The most distinctive feature of this site is a tyrosine on a helix of the target, exposed enough for several binder side chains to crowd around it. The target is a DUF6302 family protein from Streptomyces, and the binder is a 93-residue helical minibinder. Structures and binding outcomes alike are computed here; nothing has been measured.

Target sequence: MTTVRPINPYLLPARMAYDYEYFAERLADPSLLESALAVCVHRAPLLAVPVGGKRLGGYMSLDLLILAEKTRSLLAGRDGFPNVRVRPSPYRDTCHVVEWGGQPPVCDYADAARGQFYGYSEAAILRFFSGQGPPTPSSTAGQLSPTMP

Starting binder sequence: MSENYKLTEEQKKKIKELAKKDKEFAKLLATLLLQLGGPDIFPFKDFLKELEEKKGESKAGKILIKLFKDKKKAIKAHKQLFKILEEVEEEEE

Computed backbone of the complex, before any changes:
Amino acid sequence: MTTVRPINPYLLPARMAYDYEYFAERLADPSLLESALAVCVHRAPLLAVPVGGKRLGGYMSLDLLILAEKTRSLLAGRDGFPNVRVRPSPYRDTCHVVEWGGQPPVCDYADAARGQFYGYSEAAILRFFSGQGPPTPSSTAGQLSPTMP
Amino acid sequence: MSENYKLTEEQKKKIKELAKKDKEFAKLLATLLLQLGGPDIFPFKDFLKELEEKKGESKAGKILIKLFKDKKKAIKAHKQLFKILEEVEEEEE
């Protein structure tokens, strides 16, 4: 009652996003974060990272189609967010995706290619496949300290 | 919907109780829910690993870890989990 004054998504500064530090540590070009935005849905601000350099596309996953359509409207027309579109979930009741930029690789065995498509550093891609998480997630979403390698 | 997965009332209670008193858990749950089903699996899997590392000993954490490792069940529980988070916020007034 108190929290969702509008049920609509809204924008906050990128640093408010729960996953800001996650991307700061893993993007090949963290300067993209200077033009990133936090999209707040269900009181949860998550990062919408623009395309640029090695990052060819982006996405956000949402539970309600109406929220996905409203998120598309918030991002459409902004520099770094070309071709914003909604991909409705095959499940119909959740996991709708707002995408921007190019089309991601579709093959299930193309996880490294997806890492490159979303502009993660080579170190971050190698870390993901080595099974190595951030070594100090001590303050989790608040800190997001996926600090080390 | 050939498979109807529902969290039990006891499971919902455990998750809700932890989300009320542990803001880091609530943020992590919301983050996972908003990453679920997306085409970039890197954040979802890395945040699931964080849930394992930080909350894997809790009853609520064990429920969620098992759930999120099974995509079909996670998707079916997705709405139920957002409802829990919404209830937590409403009770904070």

That tyrosine is Tyr22. In the starting model, binder residues Phe42, Pro43, Asp46 and Phe47 all pack on it, and Asp46 also forms a salt bridge with target Arg26. Nearby, binder Asp40 hydrogen-bonds to target Tyr120. Binder Leu34 covers target Leu46 and Leu62, while binder Phe82 and Glu89 reach target His42 and Arg43. Each step below makes one or more replacements in the working design, meaning the best version so far.

### Step 1: K27N and T31Y

Both replacements are on binder helix 2. Lys27 packs on target Tyr18, and Thr31 packs on target Leu46. The pair is expected to reduce affinity greatly, so the working design is unchanged. Asn27 still meets Tyr18, while Tyr31 leaves Leu46 for Tyr18 and Asp19. These contacts do not account for so large a drop.

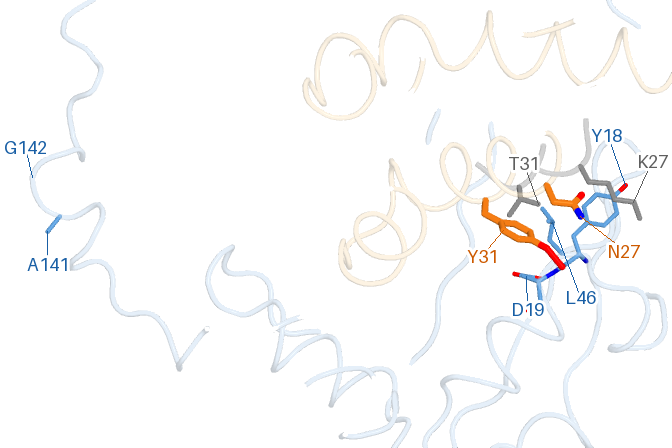
K27N and T31Y beside target Tyr18, Asp19 and Leu46, with the old side chains gray, the new ones orange and the target blue. These views use one predicted model apiece and draw its polar contacts as dashes; the text follows the consensus of the predictions, so the two can differ.

### Step 2: F47Q and K54L

Phe47, on binder helix 3, packs on target Asp19 and Tyr22. Lys54, farther along that helix, has no steady target contact. The predicted effect is neutral, and neither replacement is adopted. Gln47 keeps Tyr22 but loses Asp19, and Leu54 still touches nothing steadily. Polar glutamine can probably rest against the tyrosine well enough to stand in for the aromatic ring.

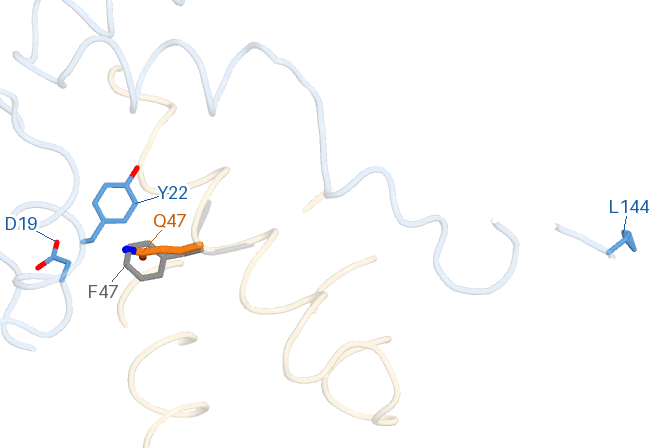
F47Q beside target Asp19, Tyr22 and Leu144.

### Step 3: I75W and E93T

Ile75, on binder helix 5, packs on target Tyr91. Glu93, at the binder's end, has no steady contact. This step is computed to leave affinity about where it was, and the working design stands. Trp75 adds contacts with target Thr94 and Cys95, but binder His78 stops packing on Thr94. The gain and the loss may offset each other.

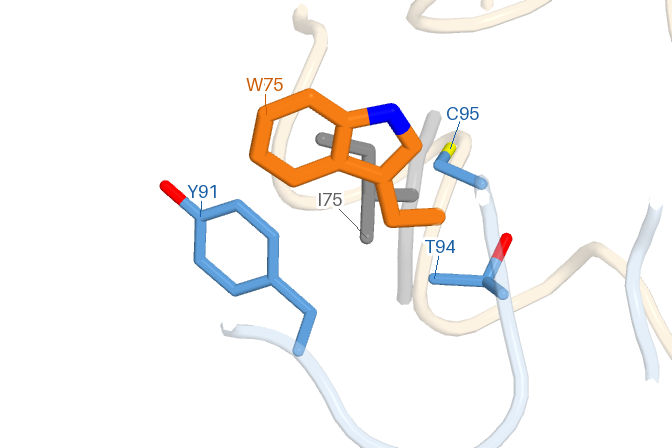
I75W beside target Tyr91, Thr94 and Cys95.

### Step 4: D40Y, F47S, K49L and F82P

Asp40, in a binder loop, packs on target Tyr59, Tyr118 and Tyr120, with a side-chain hydrogen bond to Tyr120 and a backbone one to Tyr59. Phe47 covers Asp19 and Tyr22, Lys49 hydrogen-bonds to the backbone of target Gly131, and Phe82 packs on His42 and Asp63. Together the four are computed to be unfavorable, and all are dropped. The pose shifts. Tyr40 spreads over Asp111, Arg114 and Phe128 but loses both hydrogen bonds; Ser47 hardly reaches Tyr22, Leu49 meets Pro134, and Pro82 loses Asp63. Lost polar contacts at position 40 and smaller side chains at 47 and 82 may all contribute.

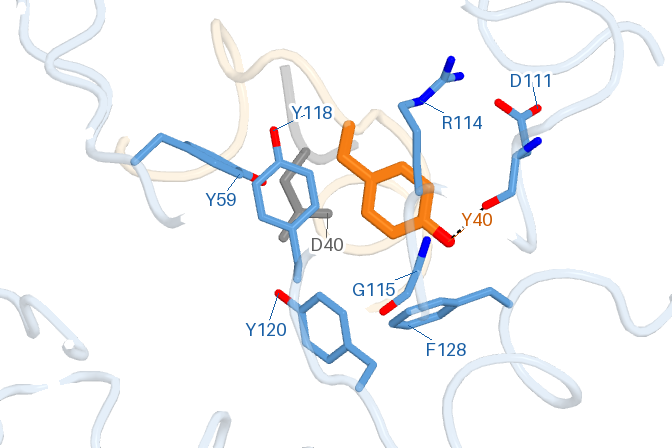
D40Y beside target Tyr59, Asp111, Arg114, Tyr118, Tyr120 and Phe128.

### Step 5: Q35M, G38A and F82M

Gln35, on helix 2, hydrogen-bonds to target Tyr59. Gly38, in the following loop, makes only slight contacts, and Phe82 packs on His42 and Asp63. The predicted effect is negative, and the working design is retained. Met35 has no hydrogen bond and only grazes Tyr59, while Met82 keeps both of its partners. The pose also moves, and binder Pro39 loses Tyr59 and Val97. Methionine cannot replace glutamine's hydrogen bond, which is one plausible cause among three replacements.

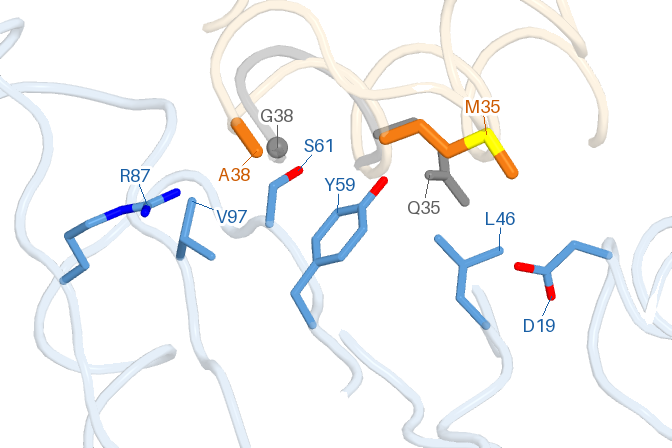
Q35M and G38A beside target Asp19, Tyr59, Ser61 and Val97.

### Step 6: M1R, A30R, F42I and K79N

Phe42, on helix 3, packs on target Gly115, Tyr120, Ile125 and Phe128, and its backbone hydrogen-bonds to Tyr22. Ala30 and Lys79 touch the target only lightly, and Met1 not at all. This combination is expected to reduce affinity, so none of it is carried forward. Ile42 keeps only Tyr120 and Phe128. Arg30 gains packing on Ala44 and a hydrogen bond to the backbone of His42, and the other two sites barely change. Isoleucine, smaller and not aromatic, probably fills the space around Phe42 less well.

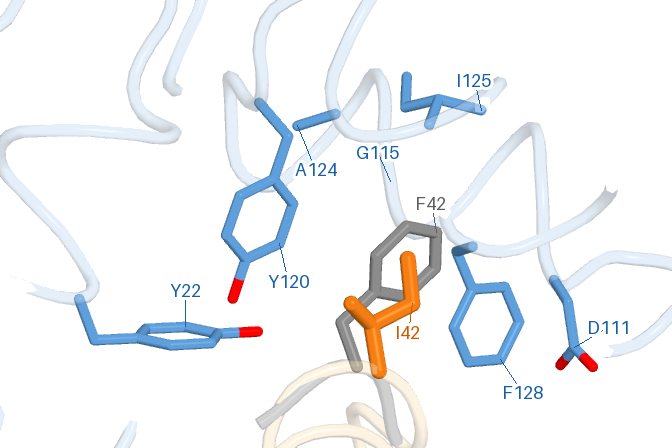
F42I beside target Tyr22, Gly115, Tyr120, Ile125 and Phe128.

### Step 7: L28M, P43Q, D46L and K49A

Pro43 packs on target Tyr22. Asp46 packs on and hydrogen-bonds to Tyr22, and pairs with Arg26. Lys49 hydrogen-bonds to the backbone of Gly131, while Leu28 has no steady contact. The set is computed to be unfavorable, leaving the working design in place. Gln43 gains a hydrogen bond to Asp19, and Leu46 packs on Tyr22 and Phe128, but the salt bridge and the Lys49 contact disappear. Leaving Arg26 without its acidic partner is a likely cost, though the four replacements cannot be separated.

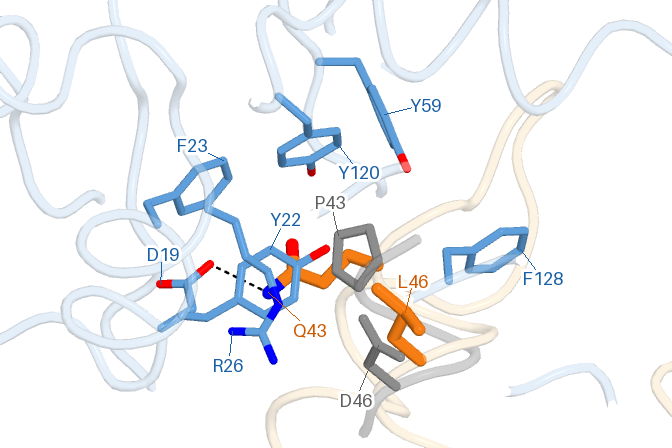
P43Q and D46L beside target Asp19, Tyr22, Arg26 and Phe128.

### Step 8: K27W and D40V

Lys27 packs on target Tyr18; Asp40 contacts Tyr59, Tyr118 and Tyr120, with hydrogen bonds to the first and last. A large loss of affinity is predicted, and both replacements are discarded. Trp27 still meets Tyr18. Val40 packs on Arg114 and Tyr118 without either hydrogen bond, and the shifted pose also loses the backbone hydrogen bond from binder Leu36 to Ser61. Valine cannot make the polar side-chain contact that aspartate makes with Tyr120, which may explain part of the drop.

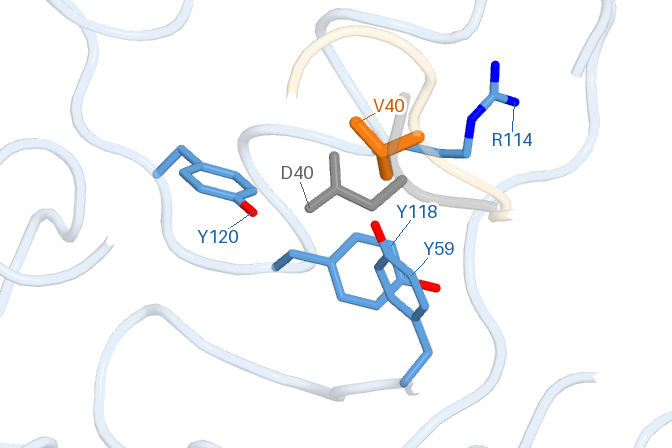
D40V beside target Tyr59, Arg114, Tyr118 and Tyr120.

### Step 9: E50V and E89K

Glu50, on helix 3, has no steady contact. Glu89, on helix 5, packs on target Arg43 and forms a salt bridge with it. The pair is expected to enhance affinity, and both replacements enter the working design. Val50 now packs on Pro146. Lys89 gives up the salt bridge, stays against Arg43 and hydrogen-bonds to Tyr18, while neighboring Glu86 gains a hydrogen bond to His42. The new nonpolar contact at Val50 may help, but the two changes are not isolated.

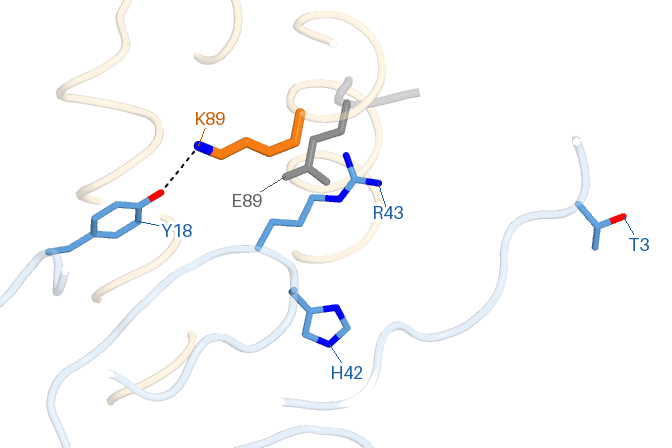
E89K beside target Tyr18, His42 and Arg43.

### Step 10: T31I, L34F, I41P and E90K

Thr31 touches target Tyr18 and Leu46 lightly, Leu34 packs on Leu46, Ile41 packs on Asp111, and Glu90 only grazes Arg43. The predicted effect is positive, and all four replacements are carried forward. Ile31 covers Tyr18, Asp19 and Leu144. Phe34 reaches Val41, Leu46 and Leu62, Pro41 adds Arg114, and Lys90 packs on Arg43. Binder Lys45 also gains a salt bridge with Asp111. Phenylalanine's larger nonpolar surface probably suits the greasy strand residues around position 34.

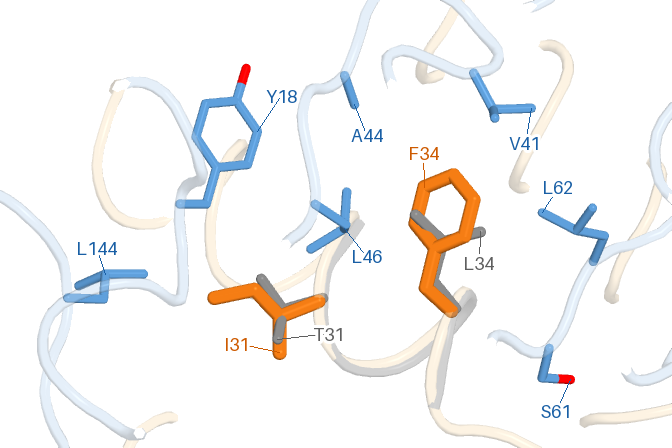
T31I and L34F beside target Tyr18, Val41, Leu46, Leu62 and Leu144.

### Step 11: F42I, E86D and K89P

Phe42 now packs on target Gly115, Tyr120, Ile125, Phe128 and Phe129. Glu86 hydrogen-bonds to His42 and pairs with Arg43, while Lys89 packs on Arg43 and hydrogen-bonds to Tyr18. The trio is computed to be unfavorable, and the working design does not change. Ile42 again keeps only Tyr120 and Phe128, Asp86 holds His42 but loses Arg43, and Pro89 has no steady contact. Less nonpolar coverage at 42 and lost polar contacts at 89 are both plausible causes.

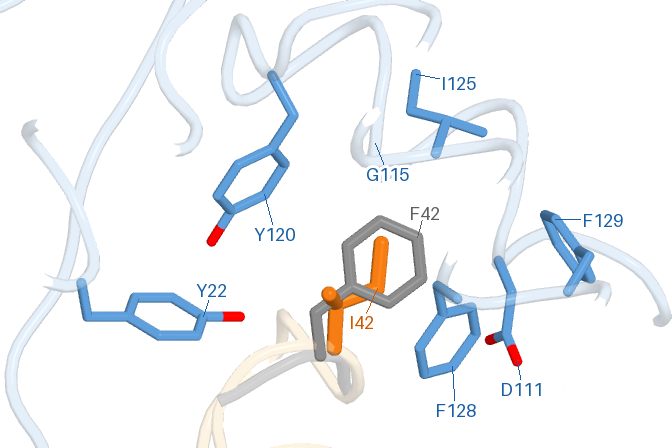
F42I beside target Tyr22, Gly115, Tyr120, Ile125, Phe128 and Phe129.

### Step 12: Q35E and K90L

Gln35 packs on and hydrogen-bonds to target Tyr59, and Lys90 packs on Arg43. Predicted affinity is essentially level, so neither replacement is kept. Glu35 preserves both contacts with Tyr59, although it brings a negative charge close to Asp19. Leu90 only brushes Tyr18, Arg43 and Ala44. Keeping the hydrogen bond to Tyr59 may offset the unfavorable charge.

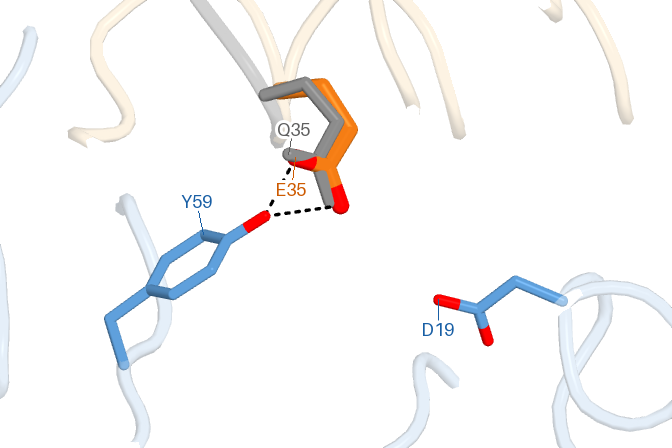
Q35E beside target Asp19 and Tyr59.

### Step 13: L33W, K45E, F47L and H78F

Lys45 pairs with target Asp111 and packs on Phe128. Phe47 packs on Tyr22, Leu144 and Pro146; His78 packs on Asp63, Thr94 and Cys95, with a hydrogen bond to Thr94; Leu33 has no steady contact. A large reduction in affinity is predicted, and the working design stands. Glu45 keeps Phe128 but loses the salt bridge, Leu47 keeps only Tyr22, Phe78 loses the hydrogen bond and Cys95, and Trp33 adds little. The pose shifts as well. Reversing the charge opposite Asp111 is a likely contributor, but no single replacement can be blamed.

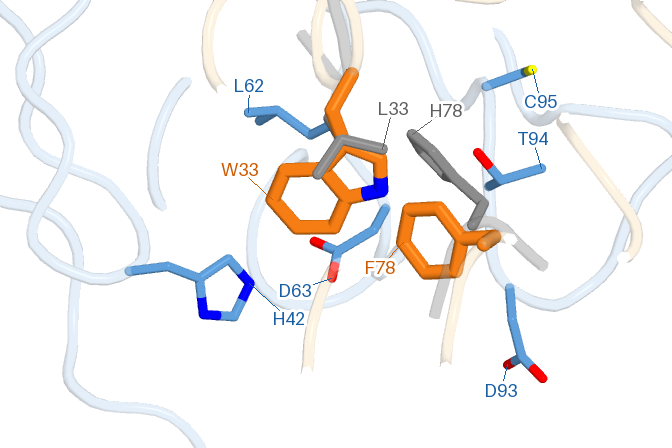
L33W and H78F beside target His42, Asp63, Thr94 and Cys95.

### Step 14: L28V and E93S

Leu28 now packs on target Leu144, and Glu93 now forms a salt bridge with Arg43. Together these replacements are expected to reduce affinity, and they are set aside. Neither Val28 nor Ser93 has a steady target contact. Uncharged serine cannot pair with the arginine, and shorter valine offers less nonpolar surface; either could matter.

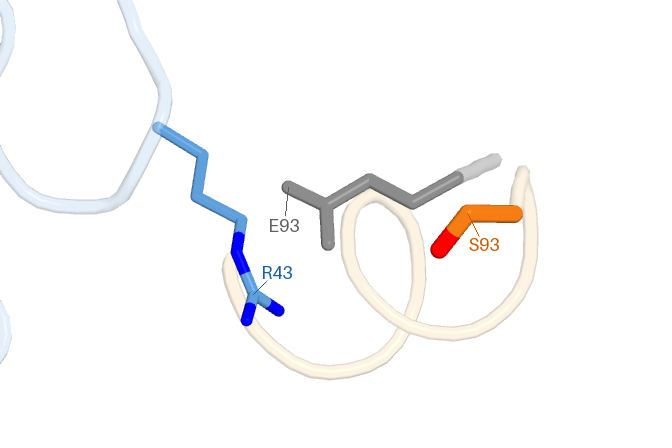
E93S beside target Arg43.

### Step 15: K14I, L29F and D46E

Lys14, on helix 1, and Leu29, on helix 2, have no steady target contact. Asp46 packs on target Tyr22 and Pro146, hydrogen-bonds to Tyr22 and pairs with Arg26. The combination is computed to be favorable, and all three replacements join the working design. Ile14 and Phe29 still touch nothing steadily. Glu46 keeps Tyr22 and the salt bridge, exchanging Pro146 for Phe128. Retaining the acid probably makes the change at 46 acceptable, but the contacts do not explain the gain.

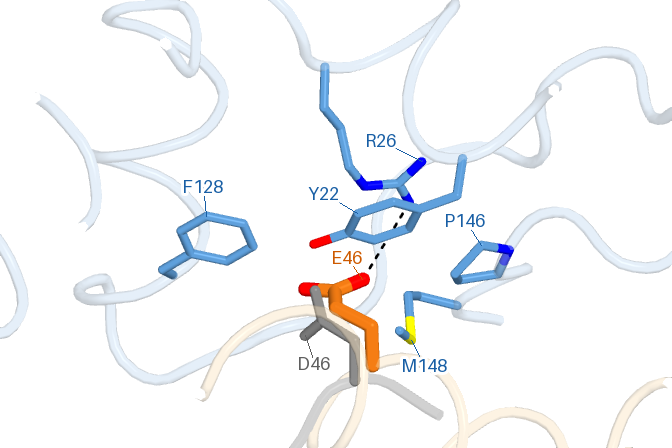
D46E beside target Tyr22, Arg26, Phe128 and Pro146.

### Step 16: F34L, P39G, E46D and F47Y

Phe34 packs on target Val41, Leu46 and Leu62. Pro39, in the loop, packs on Tyr59 and Val97, with a backbone hydrogen bond to Arg114. Glu46 pairs with Arg26, and Phe47 packs on Asp19 and Tyr22. The predicted effect is strongly negative, and none of the four is retained. Leu34 loses Leu62, and Gly39 loses its packing, while Asp46 and Tyr47 largely keep their partners. The pose shifts, and binder Gln35 loses Tyr59. Reduced nonpolar contact at 34 and 39 is the likeliest visible cause.

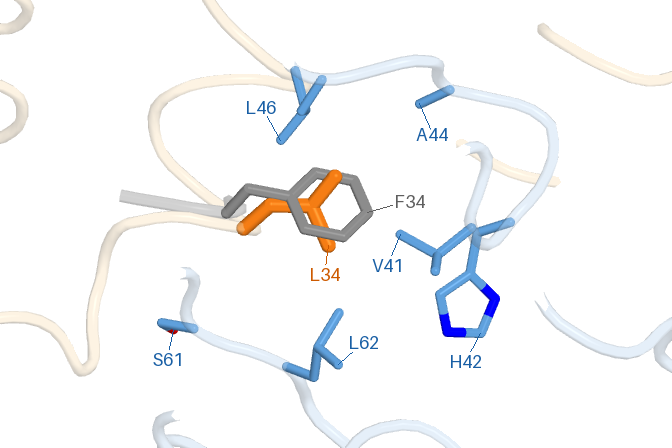
F34L beside target Val41, Leu46, Ser61 and Leu62.

### Step 17: D40A, P41I and E86Q

Asp40 packs on target Tyr59, Tyr118 and Tyr120 and hydrogen-bonds to Tyr120. Pro41 lightly touches Asp111 and Arg114, and Glu86 lightly touches Ile7, His42 and Arg43. The set is expected to reduce affinity, and the working design is unchanged. Ala40 loses Tyr120 altogether, Ile41 packs on Asp111, and Gln86 hydrogen-bonds to His42. In the shifted pose, binder Lys45 loses its salt bridge with Asp111. Alanine's lack of a polar group at 40 may be part of the cost.

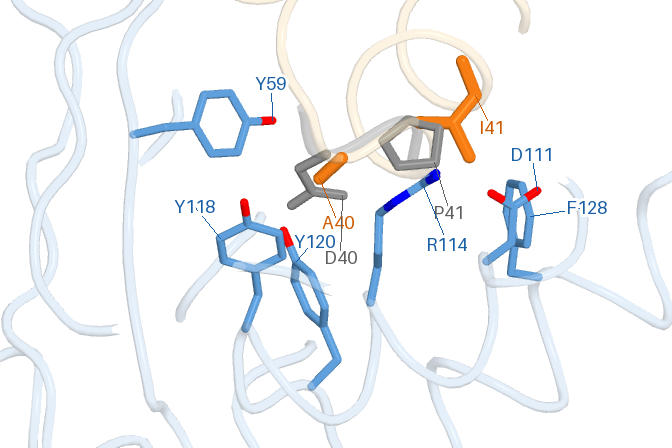
D40A and P41I beside target Tyr59, Asp111, Arg114, Tyr118 and Tyr120.

### Step 18: L28I, Q35Y, E86D and K89L

Leu28 packs on target Leu144, and Gln35 packs on and hydrogen-bonds to Tyr59. Glu86 has only light contacts, while Lys89 packs on Arg43 and hydrogen-bonds to Tyr18. No clear change in affinity is predicted, and the replacements are not adopted. Ile28 loses Leu144. Tyr35 hydrogen-bonds to Asp19 and packs on Phe23 and Tyr59, Asp86 pairs with Arg43, and Leu89 packs on Arg43 and Ala44. Tyrosine can both pack and hydrogen-bond, which may be why position 35 accepts it.

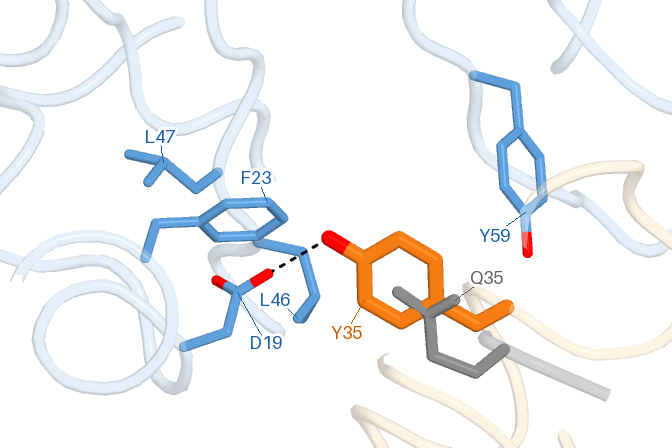
Q35Y beside target Asp19, Phe23, Leu46 and Tyr59.

### The resulting design

The best design is the one reached at step 15. It carries K14I, L29F, T31I, L34F, I41P, D46E, E50V, E89K and E90K, and its predicted affinity is far better than that of the start.

Final binder sequence: MSENYKLTEEQKKIIKELAKKDKEFAKLFAILLFQLGGPDPFPFKEFLKVLEEKKGESKAGKILIKLFKDKKKAIKAHKQLFKILEEVKKEEE

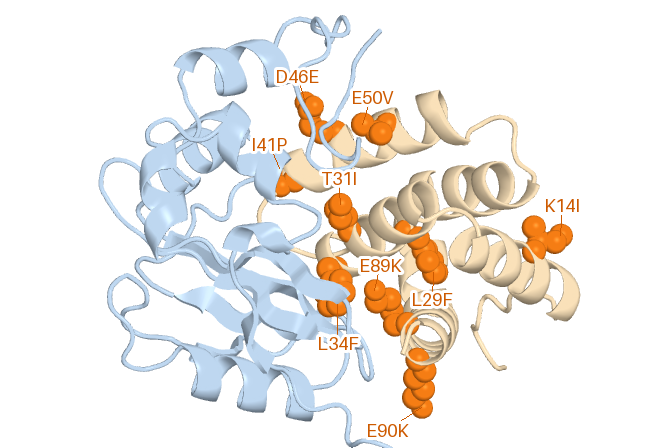
The whole complex, with the target pale blue, the binder pale orange and the side chains that differ from the start shown as orange spheres.

### What this target wants from a binder

The predictions favor a broad nonpolar surface with a few well-placed polar contacts. At position 34, phenylalanine suits target Val41, Leu46 and Leu62: it arrives in a favorable set and leaves in a very unfavorable one. At 42, phenylalanine looks preferable to isoleucine, which appears in two losing sets. Position 47 is more forgiving, since glutamine costs little.

Position 40 favors aspartate beside Tyr120; tyrosine, valine and alanine all accompany losses. Position 46 favors an acid facing Arg26, with glutamate in the best design. Position 35 accepts glutamine, glutamate or tyrosine, all of which can hydrogen-bond, whereas methionine appears in a losing set. A lysine at 45 suits Asp111, and a glutamate at 93 suits Arg43 once the two are in contact.

The predictions advise against losing these charge pairs, trimming the nonpolar side chains at 34 and 42, or placing proline at 89, where leucine seems tolerable. Most of these replacements were tested in groups, so each position's share remains uncertain.